The surface this nanobody covers on its target, a MaoC-like domain-containing protein from Ferrovibrio, is made largely of loops, bordered by bits of helix and strand. It mixes hydrophobic side chains with exposed backbone groups and a few basic residues. All structures and binding effects described here were computed, and none was measured.

Target sequence: MLKLRDLTVGQSFERPGPELTQARFIAFGQLHGTDAPIHTDPDYAAKTPFGGTIAHGMMILAVFESWLCSLFGSTAWDRGGSFQSKLLNVVKAGEPTTYRIKVKTCATDTVTLALTLHSGDRLLAIGEARLRLDLETA

Starting nanobody: EVQLVESGGGLVQAGGSLRLFCAASGFTVSDYMIAWLRQAPGKRREWVALITLDGDTNYADSVKDRFTISRDNAKNTVSLQMNSLKPEDTAIYFCARLRDFEPDLWGQGTQVTVSS

Backbone model:
């Protein structure tokens, strides 16, 4: 785990996104009651403008939160941190993705992170996280 | 009030052209993905075209190279230019706002009828 107080402006992190398999889309849809055919039926989805099944937005954006927890600990959210994000494009089954975090600001009690999701040159999502520094040593 | 209103439908001869408009009120069209869908009598609603927040466009194979979706941010509208129309394009056309790839707002639709 990384300490928020050790971050510097401009510091960046990358990770590959999870494998976006059809089985994962089906399982996600069953768990959350979001099993519309655009996510779960390849034959149906192939006839749409998407050209194939697409990931649920919630599934894609949740990776940012889980990754932030793995980097900085789950308690980062318990102290009143915030996260917001926006999907710019669809994310197709099998599409290779890269998640990025860049340190935007380092203030006395908060760090602001810019979040992006890419597939090659395509920008798929943007976001921002604000995480509060733990003052346990004070 | 948040709504979408479609217009521009009508009767047209096969091979002809028609332009549909989708006017948004209560929200900014460029903040969302906007789609056109259509429903022919006795058929399920099908996806036709999509425009993303950054302006990328996508089309169903059945309309590719004949239909063009576009967005006019100044007028807060999305349009669908339909060329080389075929009788199988006959349907009620709906625009939809998408949130997380799911429609969360629909218009009432506009009828397009293509005669041979």
């Amino acid at each position: 785990m990384l300490k928020l107080r050790d971050l510097t402006v401009g510091q960046s992190f990358e990770r590959p996104g999870p494998e976006l398999t059809q089985a994962r889309f089906i399982a996600f849809g069953q768990l959350h009651g979001t099993d519309a055919p655009i996510h779960t039926d390849p034959d149906y989805a192939a006839k749409t403008p998407f050209g194939g099944t697409i990931a649920h937005g919630m599934m894609i954006l949740a990776v940012f939160e889980s990754w932030l927890c793995s980097l900085f600990g789950s308690t980062a959210w318990d102290r009143g941190g915030s996260f917001q994000s926006k999907l710019l494009n669809v994310v197709k089954a099998g599409e290779p993705t890269t998640y990025r975090i860049k340190v935007k600001t380092c203030a006395t009690d908060t760090v602001t992170l810019a979040l992006t999701l890419h597939s090659g040159d395509r920008l798929l999502a943007i976001g921002e996280a604000r995480l509060r520094l733990d003052l346990e040593t004070a | 009030e948040v709504q979408l209103v479609e217009s521009g439908g009508g009767l047209v001869q096969a091979g002809g052209s028609l332009r549909l408009f989708c006017a948004a009120s209560g929200f900014t069209v460029s903040d969302y993905m906007i789609a056109w869908l259509r429903q022919a009598p006795g058929k399920r609603r099908e996806w036709v075209a999509l425009i993303t927040l950054d302006g990328d466009t996508n089309y169903a194979d059945s309309v590719k190279d004949r239909f063009t979706i576009s967005r006019d941010n100044a007028k807060n509208t999305v349009s669908l230019q339909m060329n080389s129309l075929k009788p199988e394009d006959t349907a009620i056309y709906f625009c939809a706002r998408l949130r997380d790839f799911e429609p969360d707002l629909w218009g009432q639709g506009t009828q397009v009828t293509v005669s041979s």

Numbering runs sequentially along each chain, without an antibody scheme. In the starting model, the binder's Phe101 lay between target segments Ile54 to Gly57 and Leu87 to Val90. CDR1 and CDR2 met target Lys86 to Asn89, while framework Trp47 covered target Thr48 to Phe50. Each mutant was made from the current lead, the best design up to that point, and compared with it.

## Mutant 1: M33L

In silico, M33L lowered affinity for the target. Met33 in CDR1 had rested against target Leu87, Leu88 and Asn89, and with leucine the complex could not be modelled reliably. Methionine's longer, flexible chain may fit this spot better than a branched one, so hydrophobicity alone was probably not enough. Met33 stayed.

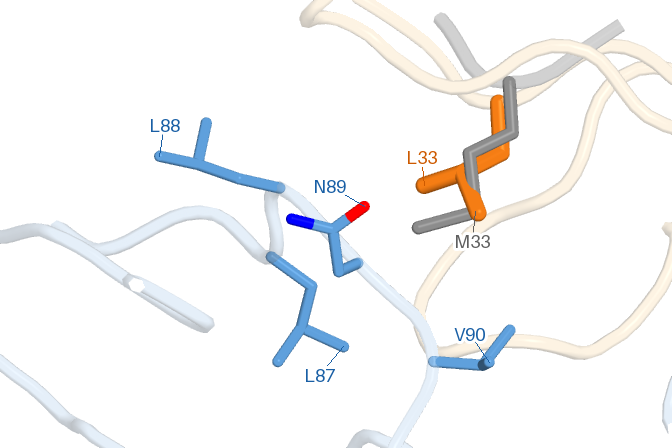
M33L beside target Leu87, Leu88, Asn89 and Val90, with the old side chain in gray, the new one in orange and target residues in blue. In every panel, a dashed line is a polar contact in that particular model; only those that persist from model to model count as bonds in the text.

## Mutant 2: D31N/Y59S

Against the current lead, D31N/Y59S was predicted to be equivalent. Neutralizing Asp31 in CDR1 removed its salt bridge to target Lys86. In CDR2, Tyr59 had only grazed target Thr48 and Pro49, and serine still grazed Pro49. The salt bridge seemed dispensable, as solvent-exposed ones often are, though D31N was not tried alone. Neither edit was kept.

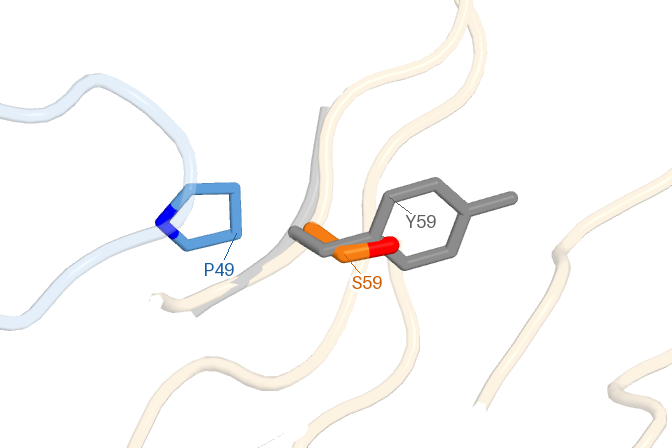
Y59S next to target Pro49.

## Mutant 3: Y59W

Once Y59W was introduced, the modelled binding became neither tighter nor weaker. Tryptophan skimmed target Thr48 and Pro49 just as tyrosine had. Elsewhere, binder Asp54 picked up packing with target Leu88, and binder Glu102 with target His39, without evident benefit. The lead was unchanged.

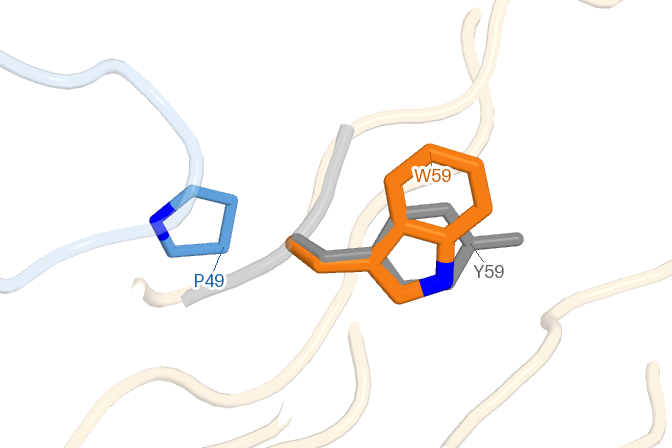
Y59W next to target Pro49.

## Mutant 4: Y59H

When Y59H was applied, predicted binding persisted essentially unchanged. Histidine kept only a glancing contact with target Pro49. This position apparently sat too far toward the rim for ring size or polarity to matter, and tyrosine remained.

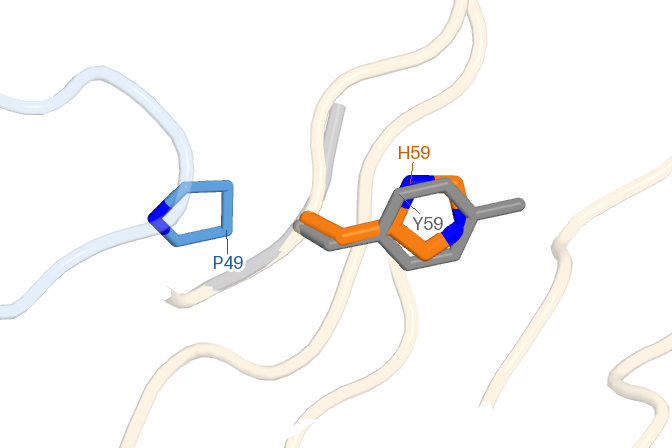
Y59H next to target Pro49.

## Mutant 5: D54F

D54F came out far behind the current lead in the prediction. Asp54 in CDR2 had hydrogen-bonded to target Asn89, and the mutant gave no trustworthy binding geometry. Phenylalanine cannot make that bond and is much bulkier, either of which could explain the loss. The edit was dropped.

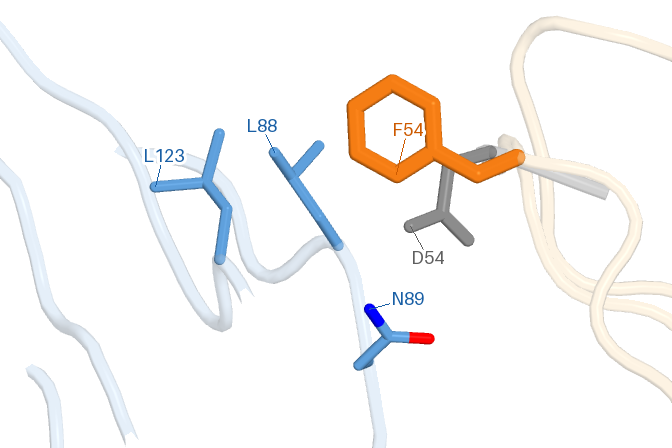
D54F with target Leu88, Asn89 and Leu123.

## Mutant 6: F101Y

In silico, F101Y raised affinity for the target. The CDR3 ring kept its packing against target Ile54, Ala55, His56, Gly57, Leu87, Asn89 and Val90, and now also hydrogen-bonded to the backbone of Asn89 and Val91. The added hydroxyl probably satisfied backbone polar groups at little cost to the fit. This mutant became the lead.

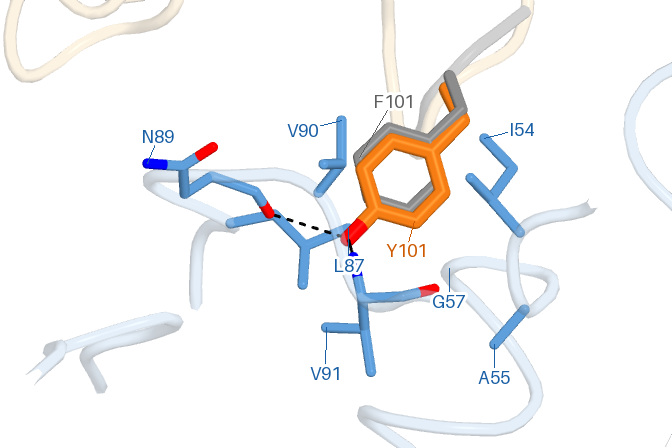
F101Y among target Ile54, Ala55, Gly57, Leu87, Asn89, Val90 and Val91.

## Mutant 7: L50Q/L53R

Compared with the current lead, L50Q/L53R was computed to be much weaker. In CDR2, Leu50 had leaned on target Phe50, while Leu53 lay against target Lys86 and Leu88 and shared a backbone hydrogen bond with Leu88. No convincing complex emerged after the change. Glutamine may have spoiled a hydrophobic contact, and arginine may have been repelled by Lys86, but the effects could not be separated. Both were discarded.

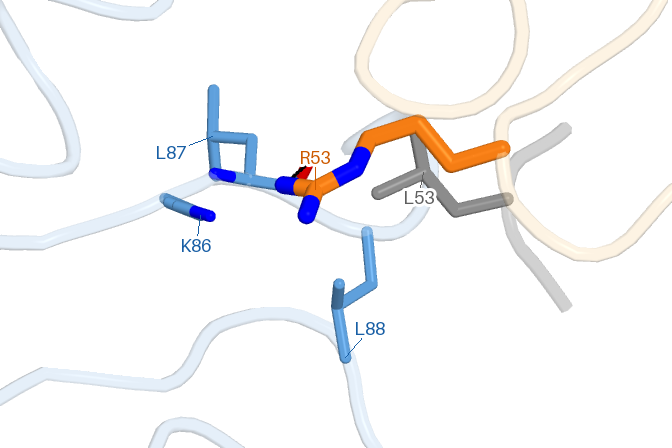
L53R beside target Lys86, Leu87 and Leu88.

## Mutant 8: Y101P

With Y101P in place, the nanobody became a weaker binder in the model. Proline touched only target Val90, giving up the rest of tyrosine's packing and its hydrogen bonds. Binder Met33 also lost target Leu87, and binder Asp100 lost its packing against target Gly57. Proline was probably too small for the site and may have bent CDR3. Tyr101 stayed.

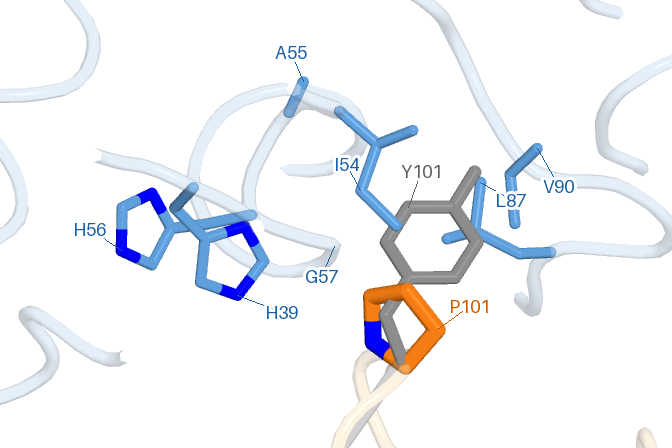
Y101P with target His39, Ile54 to Gly57, Leu87 and Val90.

## Mutant 9: N58R

When N58R was applied, the predicted grip on the target strengthened. This CDR2 position kept target Pro49 and now reached Val90. Binder Asp54 gained packing with target Asn89, while binder Tyr101 lost target His56. The longer side chain may have helped in this background, although it put positive charge near target Lys92 and Arg122. Arg58 was carried forward alongside Tyr101.

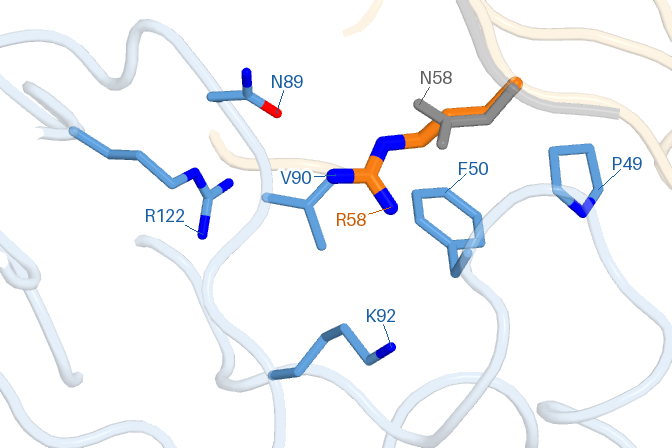
N58R with target Pro49, Phe50, Asn89, Val90, Lys92 and Arg122.

## Mutant 10: L50F/R58Y

L50F/R58Y finished behind the current lead in predicted binding. The binder's new Phe50 touched target Pro49 and Val90 as well as the target's own Phe50. Binder Tyr58 kept Pro49 and hydrogen-bonded to target Asn89, but left Val90. Meanwhile, binder Asp54, Ala60 and Asp61 lost contacts with target Asn89, Thr48 and Lys47, respectively. The two rings together may have shifted the binder's seating, and neither was kept.

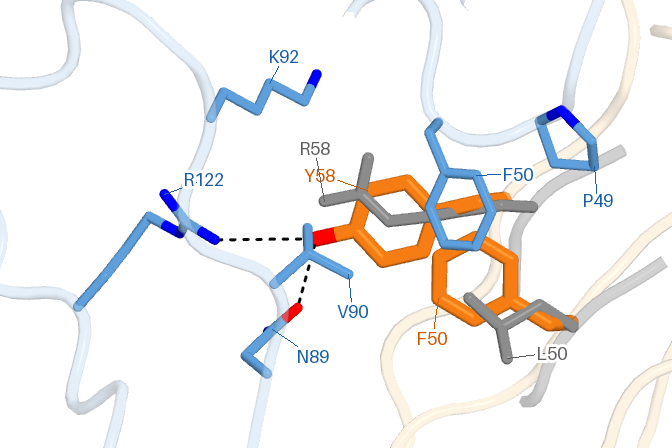
L50F/R58Y with target Pro49, Phe50, Asn89, Val90, Lys92 and Arg122.

## Mutant 11: D100H

In silico, D100H did not appreciably alter affinity. Both aspartate and histidine at this CDR3 position sat against target Gly57, suggesting that the contact did not need a negative charge. The lead kept Asp100.

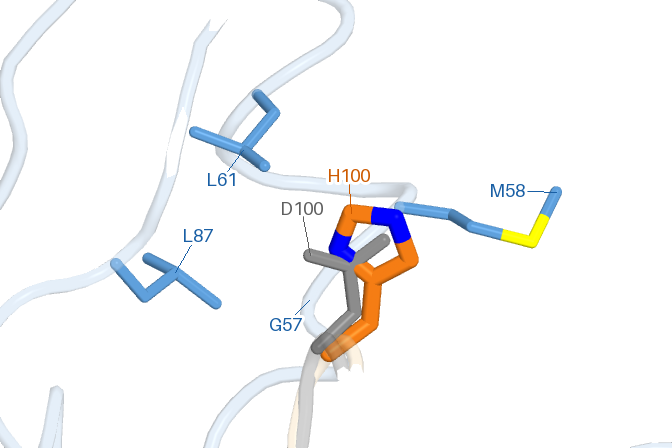
D100H near target Gly57, Met58, Leu61 and Leu87.

## Mutant 12: L53I/P103L

Set against the current lead, L53I/P103L was predicted to be stronger. Binder Ile53 preserved the packing and backbone hydrogen bond with target Leu88 but let go of Lys86. Position 103 in CDR3 had no stable target contact as either proline or leucine. The contacts did not explain the gain. Isoleucine's preference for extended backbone or the removal of proline's constraint might have contributed, and both edits entered the lead together.

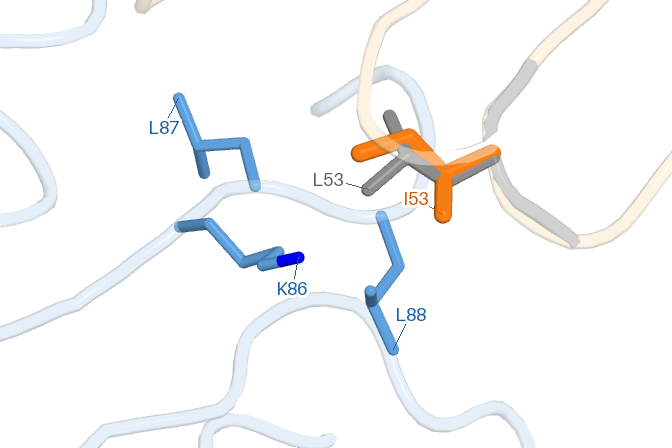
L53I beside target Lys86, Leu87 and Leu88.

## Mutant 13: D54N

Once D54N was introduced, the design became a weaker predicted binder. Asparagine bonded to the backbone of target Leu123 in place of aspartate's contacts with Asn89, and binder Arg58 lost a hydrogen bond it had by then formed with Asn89. Since the size hardly changed, aspartate's charge or its purely hydrogen-accepting character probably mattered. Asp54 was retained.

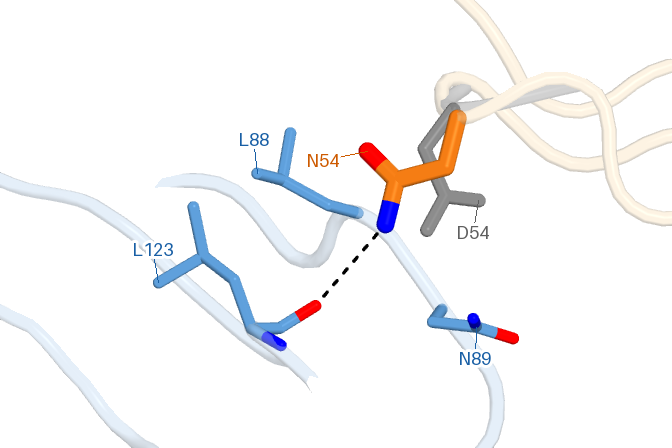
D54N with target Leu88, Asn89 and Leu123.

## Mutant 14: Y101F/E102R

When Y101F/E102R was applied, computed binding weakened. Binder Phe101 kept much of the ring packing and touched target His39, but lost the hydrogen bonds to the backbone of Asn89 and Val91. Next door, binder Glu102 had only brushed target His39 and His56, and arginine brushed Thr34 instead. Losing the hydroxyl was the likelier cause given the earlier F101Y result, though arginine may have contributed. The pair was dropped.

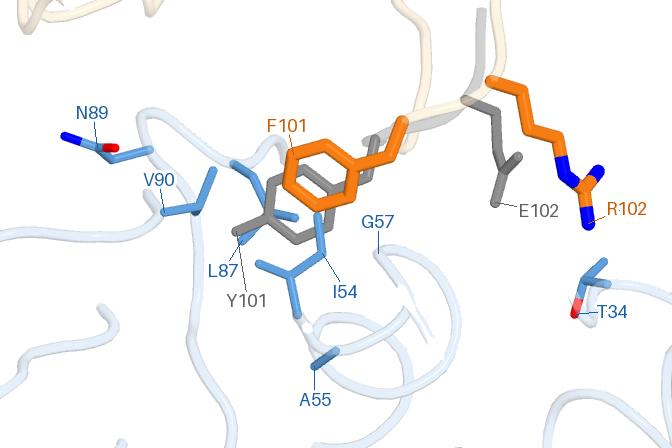
Y101F/E102R with target Thr34, Ile54, Ala55, Gly57, Leu87, Asn89 and Val90.

## Mutant 15: Y59V

Y59V came out level with the current lead in the calculation. Valine made the same marginal contacts with target Thr48 and Pro49 as tyrosine, again suggesting a tolerant rim position. The edit was not adopted.

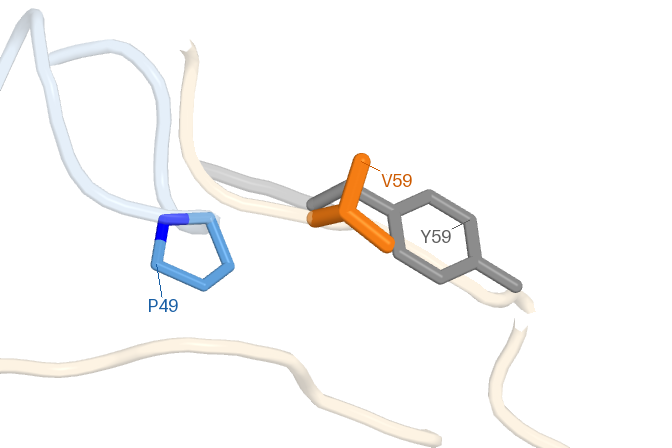
Y59V next to target Pro49.

## Mutant 16: Y59T/Y101W

In silico, Y59T/Y101W sharply lowered affinity. Binder Thr59 merely skimmed target Pro49. Binder Trp101 still lay against target Ile54, Leu87, Asn89 and Val90, but lost Ala55, Gly57 and tyrosine's hydrogen bonds. Binder Asp61 lost its backbone bond to target Lys47, and new contacts from binder Trp47 to target Tyr44 and binder Asp100 to target Gly57 did not compensate. Given the tolerance at position 59, the oversized indole was the main suspect, although it was not isolated. Neither edit survived.

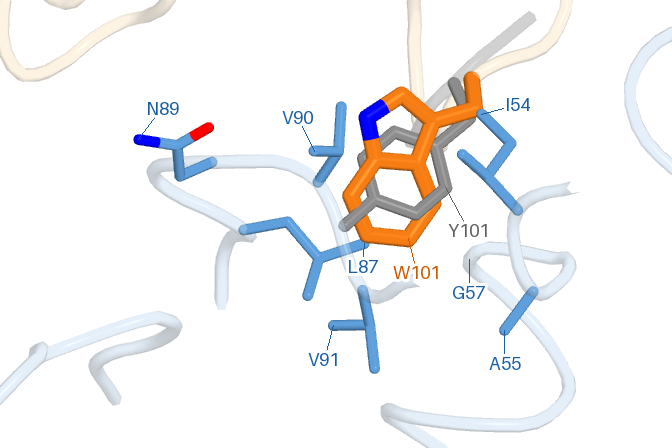
Y101W among target Ile54, Ala55, Gly57, Leu87, Asn89, Val90 and Val91.

## Mutant 17: R58N

Relative to the current lead, the reversion R58N was predicted to be equivalent. Asparagine kept target Pro49, gave up Val90 and Asn89, and removed the charge near Lys92 and Arg122. Binder Asp61 lost its bond to target Lys47, while binder Met33, Trp47 and Ile53 gained packing with target Val90, Tyr44 and Lys86, respectively. These shifts may have balanced out, so arginine's earlier advantage seemed to depend on its background. Arg58 remained.

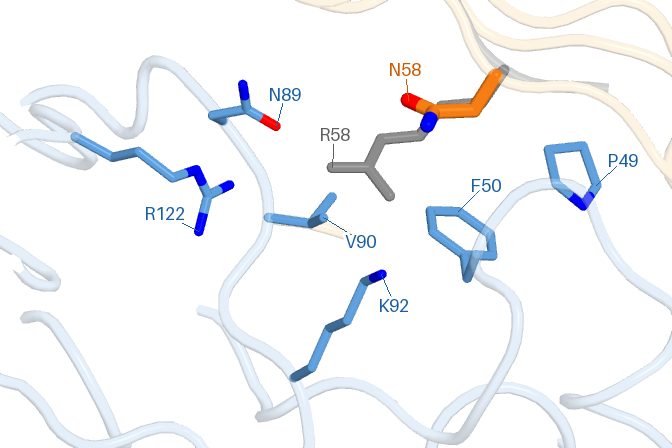
R58N with target Pro49, Phe50, Asn89, Val90, Lys92 and Arg122.

## Mutant 18: R58N/D100E

With R58N/D100E introduced, the nanobody was expected to bind neither more nor less tightly. Binder Asn58 again held only target Pro49, with much the same shifts elsewhere. Where binder Asp100 had made only faint contacts, glutamate reached target Leu61 and Leu87 and formed a backbone hydrogen bond with Gly57, but binder Met33 lost target Leu88. The new contacts brought no net gain, and the lead stood.

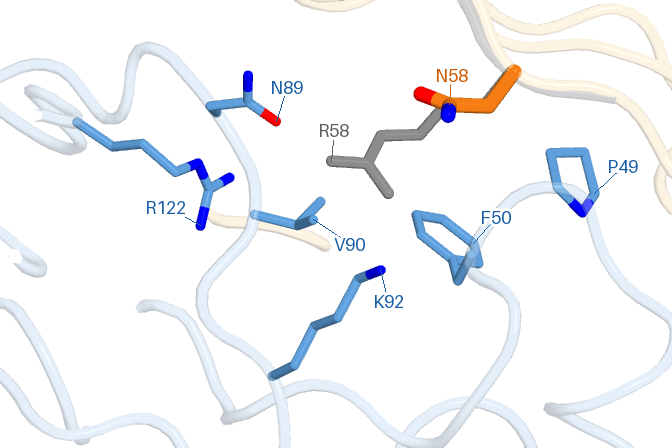
The R58N edit of this pair with target Pro49, Phe50, Asn89, Val90, Lys92 and Arg122.

## The best design and what the target wants

The best design was mutant 12, which carried L53I/N58R/F101Y/P103L relative to the start. It was predicted to bind far better than the starting nanobody, and its interface was modelled with confidence.

Final sequence: EVQLVESGGGLVQAGGSLRLFCAASGFTVSDYMIAWLRQAPGKRREWVALITIDGDTRYADSVKDRFTISRDNAKNTVSLQMNSLKPEDTAIYFCARLRDYELDLWGQGTQVTVSS

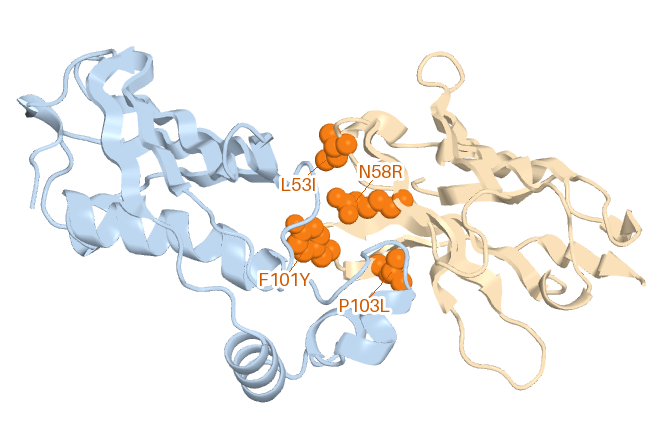
The whole final complex, with the target in pale blue, the binder in pale orange and the side chains that differ from the start as orange spheres.

The predictions most clearly favored tyrosine at binder position 101, with its ring between target Ile54 and Val90 and its hydroxyl available to the backbone of Asn89 and Val91. They also favored aspartate at 54 facing target Asn89, and methionine at 33 over target Leu87 to Asn89. Binder Leu50 and Ile53 supplied aliphatic packing against target Phe50 and Leu88, although Ile53's benefit was seen only together with Leu103. Framework Trp47, Ala60 and Asp61 held target Lys47 to Phe50 but were never varied.

Binder position 58 suited arginine, with asparagine equally good in the final background, while 59, 100 and probably 31 tolerated the changes tried. The predictions argued against leucine at 33, against replacing Asp54 or Tyr101 even with close relatives, and against pairing polar residues at 50 and 53 or aromatic ones at 50 and 58.